The target is a bacterial YchF/TatD family DNA exonuclease.

Target sequence: MFDTHAHLADGRFNEDRSQVIERALKAKVKEILCVCCNAKELSVFWQALSSYPFIWLAAGIHPHDASKYKEMKKMLVPALKTERFCALGEIGLDYHYMNSPREIQKEVFKAQLKFAREKDLPVIVHTREAAEDAWKILKDEAIKQAVIHCFSGEKRELERYLELGFYVSFAGMITFPSASSLRNLVSLVPLDKLLLETDCPYLAPQPVRGRRNEPAFVKHTMEEIARIRHIPPEKLDEITTQNARMLFRIS

Starting nanobody (VHH), numbered sequentially along the chain: QVQLVEYGGGSVQAGGYLRLSCVASGSISKIDELGWYRQAPGKERELVASIHKKFGIDYADSVKGRFTISRDNAKNTVYLQMNSLKPEDTAVYYCAAWRFDYRGYDYWGQGTQVTVSS

All structures here are computed, as is every verdict on whether an edit strengthens, weakens or preserves binding; none is measured.

## Variant D101H

The D101H variant is predicted to bind more strongly than the starting design. In CDR3, the original aspartate sits close to target E90, an unfavorable pairing of negative charges. Histidine removes that pairing, packs against target H126, R128 and C150, and hydrogen-bonds to D199, while the backbone hydrogen bond to target Y202 remains. Nearby, binder R103 settles against target H64 and no longer lies close to the like-charged K68.

The likely explanation is that a largely neutral, polar ring suits this pocket, which contains acidic residues, better than another carboxylate does. D101H is carried forward, and this design becomes the parent sequence, the best so far, on which further edits are made.

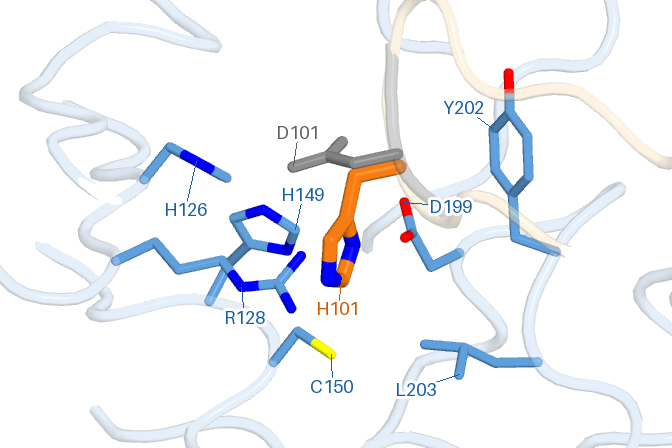
D101H among target H126, R128, C150, D199 and Y202, with the old side chain in gray, the new one in orange and target residues in blue. In every panel, a dashed line is a polar contact in that particular model; the text follows the consensus of the predictions, so the two can differ.

## Variant K53R

Carrying K53R, the binder roughly matches the parent sequence in predicted binding. The CDR2 lysine rests against target H96. Arginine keeps that contact and adds a hydrogen bond to H96 and a salt bridge to target E129, but it also brings positive charge near target R128. Elsewhere, the backbone of binder K30 gains a hydrogen bond to H96, and binder Y102 loses its packing on target H64. The gains and costs may simply cancel in this patch of mixed charge. The parent sequence stays as it is.

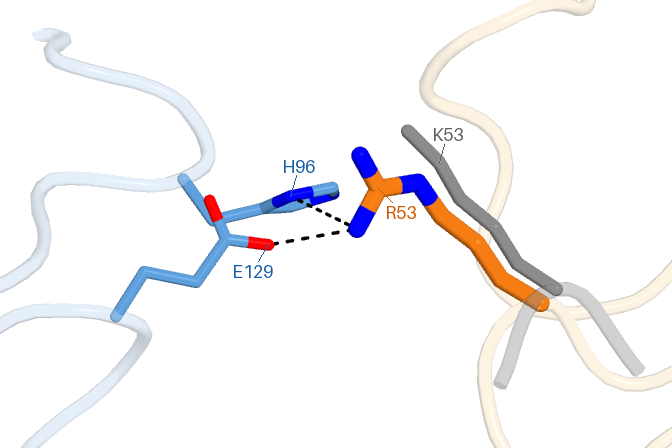
K53R beside target H96 and E129.

## Variant R99L, F100M, Y102G

With R99L, F100M and Y102G together in CDR3, predicted binding deteriorates. Leucine 99 still lies against target Y97 but lacks the arginine's hydrogen bond to target N99. Methionine 100 contacts target M173 in place of Y202 and L203. The most extensive change is at 102, where tyrosine packs against target C37, H62 and H64 and hydrogen-bonds to N38 and D65, whereas glycine only grazes the surface.

Binder H101 also loses its hydrogen bonds to target D199 and Y202, so the disturbance spreads along the loop. Removing the tyrosine is a plausible cause, although the three edits cannot be separated here. None is kept.

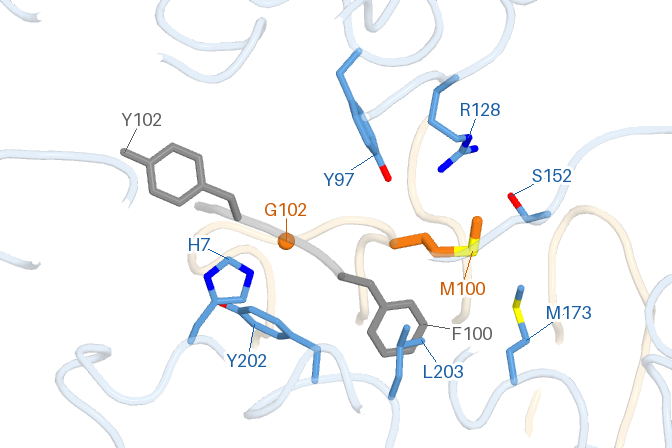
Y102G and F100M, with target residues including H7, M173, Y202 and L203.

## Variant D32W, I57Q, R99F

The variant combining D32W, I57Q and R99F probably binds much less strongly than the parent sequence. It cannot be placed on the target reliably, so only the old contacts offer clues. In CDR1, D32 hydrogen-bonds to target Y97 and forms a salt bridge with R128, an ionic pairing that bulky, uncharged tryptophan cannot make. Phenylalanine at 99 cannot supply the arginine's hydrogen bond to target N99, while I57 in CDR2 has little contact to lose. D32W is a reasonable suspect but is not tested alone, and the edits are dropped.

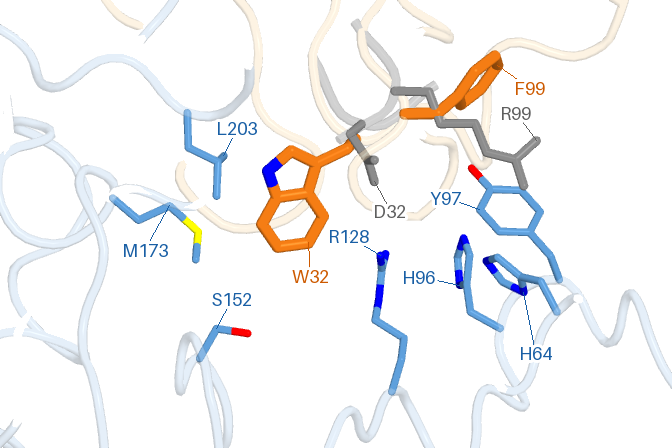
D32W and R99F, with target residues including H96, Y97 and R128.

## Variant Y105D

The binder with Y105D is expected to bind about as well as the parent sequence. This CDR3 tyrosine only brushes target R12 and Y202, and aspartate replaces those glancing contacts with a salt bridge to R12. Binder D106 already pairs with that arginine in the starting design, so another acid may have little to add. The edit is not adopted.

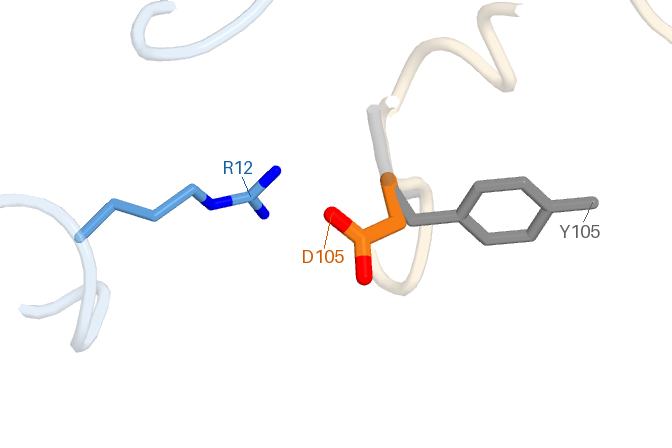
Y105D next to target R12.

## Variant E33P, R99K, Y102I

Combining E33P, R99K and Y102I sharply reduces predicted binding, and no dependable model of the complex emerges. In the parent sequence, E33 in CDR1 forms a salt bridge with target R209; proline removes the charge and restricts the backbone. Lysine keeps the positive charge at 99, beside target Y97 and N99. Isoleucine at 102 has neither the ring nor the hydroxyl with which tyrosine engages target H62, N38 and D65. The edits at 33 and 102 look the more disruptive chemically, but their shares are unknown. The parent sequence is retained.

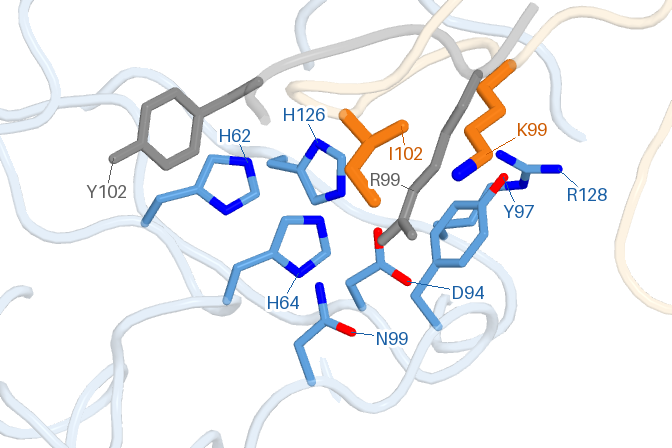
Y102I and R99K, with target residues including H62, H64, Y97 and N99.

## Variant D58L, F100Y, Y102N

The D58L, F100Y and Y102N variant is likely to bind far more weakly than the parent sequence, and its position on the target is uncertain. D58 in CDR2 hydrogen-bonds to the side chain and backbone of target S178 and forms a salt bridge with R209, none of which a leucine side chain can do. F100Y adds a hydroxyl to a ring that lies against target Y202 and L203. Asparagine at 102 is polar, but probably too short to cover the tyrosine's contacts. Any of these could contribute, and all are discarded.

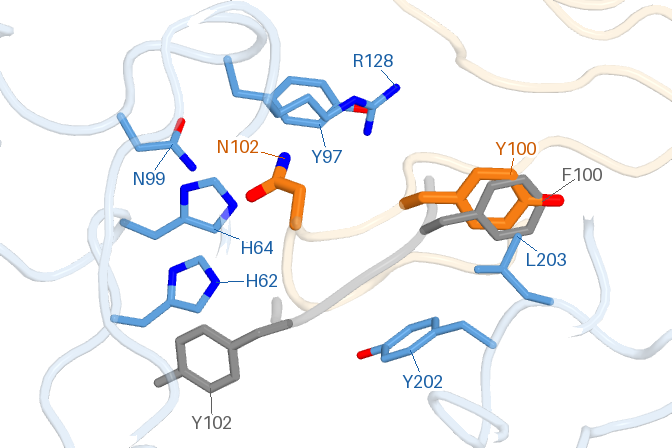
Y102N and F100Y, with the variant laid onto the earlier design's pose near target H62, H64, Y202 and L203.

## Variant H52V, K53R, W98F

Carrying H52V, K53R and W98F, the binder outperforms the parent sequence in predicted binding. In CDR2, H52 makes only marginal contact with target M173 and F176, whereas valine packs against F176, a natural partner for a small hydrophobic side chain. R53 again pairs with target E129 and lies on H96, close to R128. In CDR3, W98 rests on target G210, but the smaller phenylalanine has no consistent contact.

Elsewhere, binder K30 engages target H96 and framework Y37 packs against target R209, while binder Y102 loses its packing on H64. Since K53R alone makes little difference, the gain presumably involves H52V, W98F or the combination. All three edits enter the parent sequence.

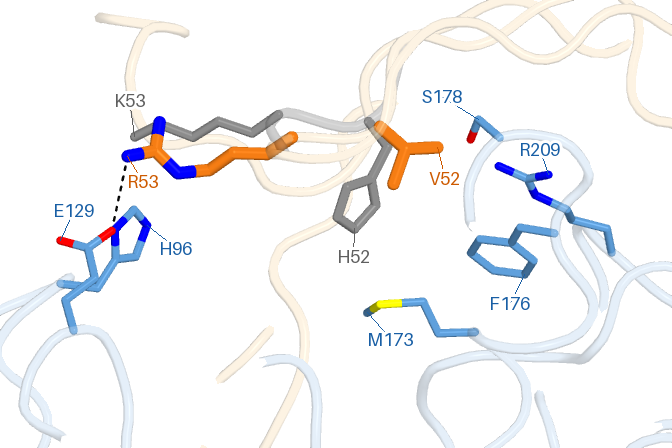
K53R and H52V, with target residues including H96, E129, M173 and F176.

## Variant I57P

With I57P, predicted binding is essentially unchanged. Isoleucine and proline both just skim target S178, and the neighboring binder G56 gains a backbone hydrogen bond to that serine. This part of CDR2 appears to accept a more rigid backbone without benefiting from it. The parent sequence keeps I57.

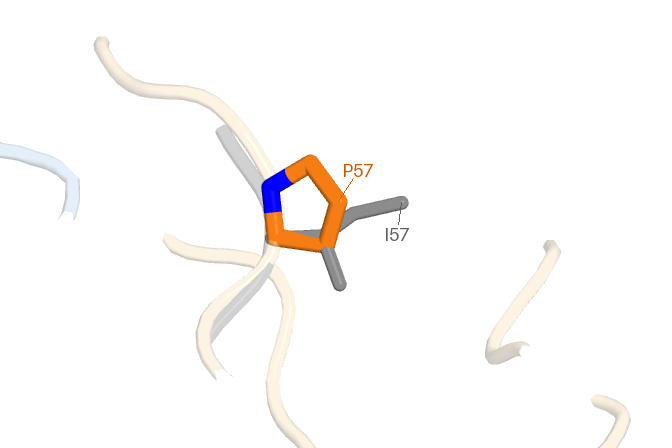
I57P, with no target residue close enough to be drawn.

## Variant S50I, F55G, Y102G

The variant with S50I, F55G and Y102G probably binds much less strongly, and it yields no trustworthy bound structure. Isoleucine cannot reproduce the hydrogen bond from S50 in CDR2 to target R209. The glycines remove aromatic rings from two separate patches: F55 covers target M173, S178, A179 and L182, while Y102 packs against target H7, C37 and H62 and hydrogen-bonds to N38 and D65. Losing so much contact at once, with added loop flexibility, could account for the result. These edits are not retained.

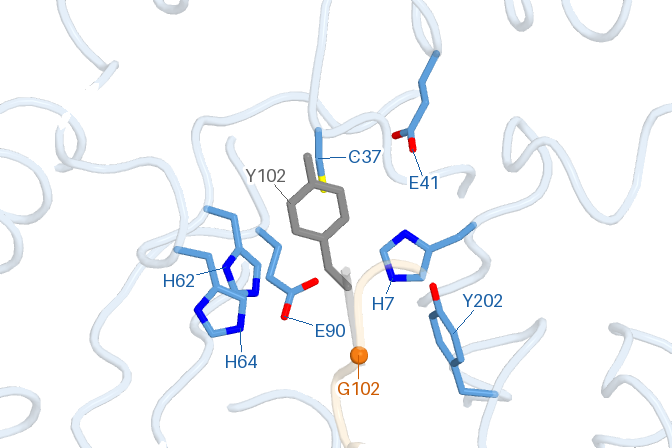
Y102G, with target residues including H7, C37, H62 and H64.

## Variant R99G

The R99G binder is computed to be on a par with the parent sequence. Arginine here packs against target Y97, and glycine leaves only faint contact with Y97 and Y202. The side chain therefore seems dispensable in this background. That hints that the earlier losses involving position 99 owe more to the accompanying edits, though a bulky replacement could behave differently from glycine. R99 stays.

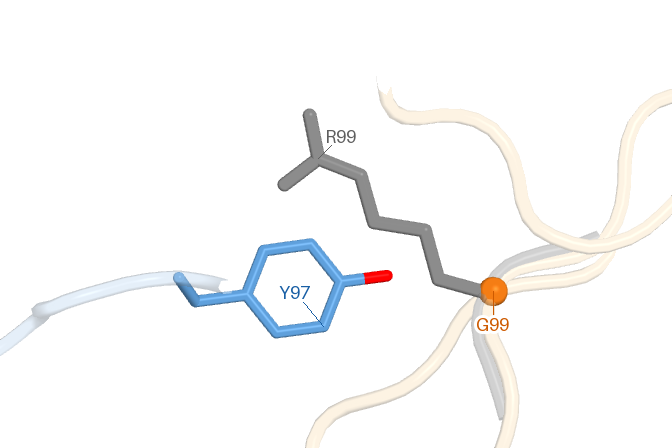
R99G beside target Y97.

## Variant D58V

With D58V alone, predicted binding falls steeply. Valine still packs against target P177 and S178, but the hydrogen bonds to S178 and the salt bridge to R209 disappear. Binder S50 and framework L47 also lose their contacts with R209. New contacts, including binder F98 on R209 and a hydrogen bond from binder R53 to target H96, do not compensate.

The carboxylate appears to hold together a polar network around target S178 and R209, for which hydrophobic contact is a poor substitute. This also fits the earlier result with the variant containing D58L. The parent sequence keeps its aspartate.

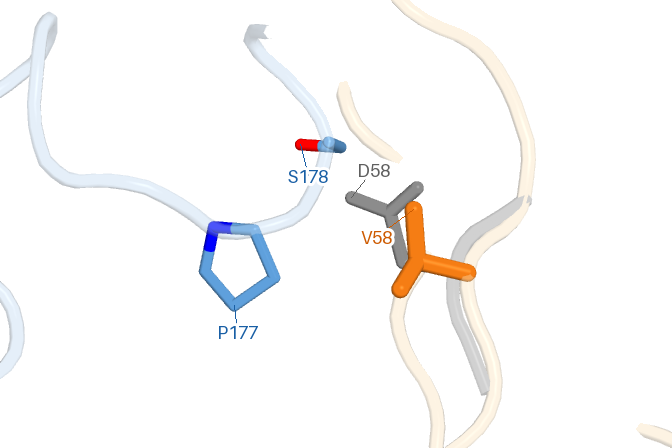
D58V near target P177 and S178, with the old binder laid onto the new pose.

## Variant I57T

The I57T variant probably binds about as strongly as the parent sequence. Threonine, like isoleucine, makes only slight contact with target S178, and its hydroxyl finds no partner on the target. Together with I57P, this suggests that the side chain at 57 contributes little. The edit is not taken up.

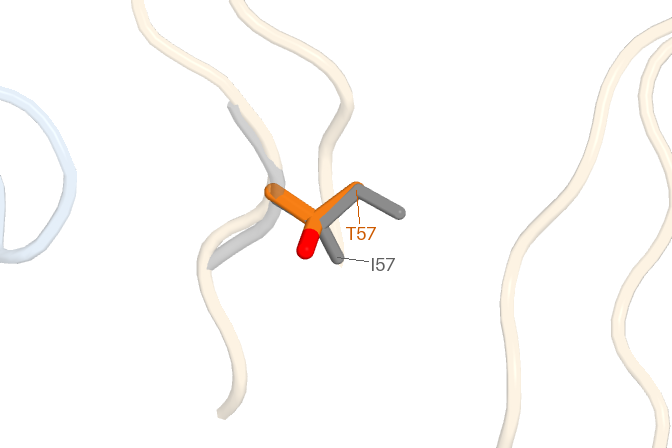
I57T, with no target residue near enough to appear.

## Variant K30V, V52L, F55N

Carrying K30V, V52L and F55N, the binder falls short of the parent sequence in predicted binding. In CDR1, K30 packs against and hydrogen-bonds to target H96, whereas valine rests on Y97 instead. Leucine 52 preserves the packing on target F176. Asparagine 55 still contacts target S178 and A179 but no longer reaches the hydrophobic M173 and L182. Binder H101 gains a hydrogen bond to target R128. The lost contacts at 30 and 55 are the likelier causes, though neither is isolated, and the parent sequence is unchanged.

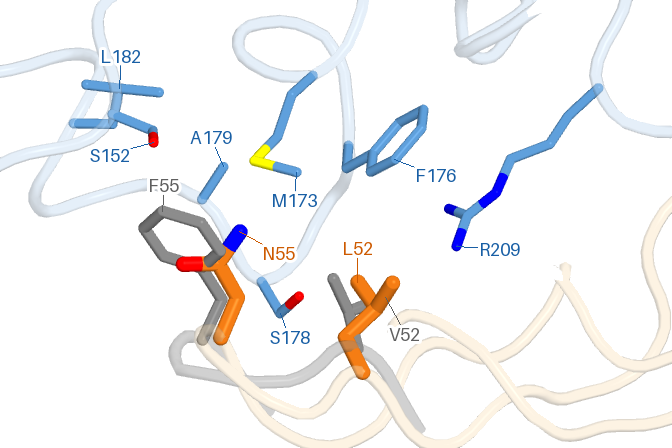
F55N and V52L, with target residues including M173, F176, S178, A179 and L182.

## The resulting design

The best design carries H52V, K53R, W98F and D101H. It is predicted to bind far better than the starting nanobody, and its interface is modelled with confidence.

Final sequence: QVQLVEYGGGSVQAGGYLRLSCVASGSISKIDELGWYRQAPGKERELVASIVRKFGIDYADSVKGRFTISRDNAKNTVYLQMNSLKPEDTAVYYCAAFRFHYRGYDYWGQGTQVTVSS

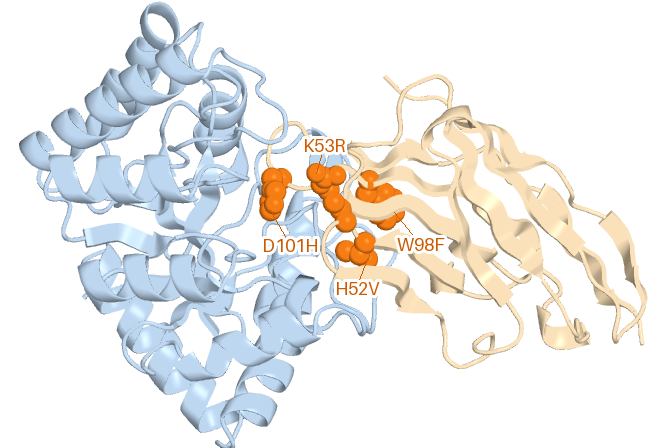
The whole final complex, with the target in pale blue, the binder in pale orange and the side chains that differ from the start as orange spheres.

## What this target wants from a binder

The clearest preferences come from single edits. The predictions favor aspartate at binder position 58, paired with target S178 and R209, and histidine over aspartate at 101, in the pocket formed by target H126, R128, C150 and D199.

Combined edits give less direct support for the rest. Tyrosine at 102 supplies both packing and hydrogen bonds around target C37, N38, H62 and D65, and every variant replacing it scores as a weaker predicted binder. Phenylalanine at 55 and a hydrophobic residue such as valine at 52 suit the patch around target M173, F176 and L182. Binder D32 and E33 complement target R128 and R209, and S50 adds a hydrogen bond to R209.

Positions 57, 99 and 105 tolerate the single edits tried, and 53 accepts lysine or arginine, so an extra salt bridge does not guarantee a predicted gain. The predictions argue against a hydrophobic residue at 58, an acid at 101 beside target E90 and, more tentatively, shrinking the aromatic side chains at 55 and 102.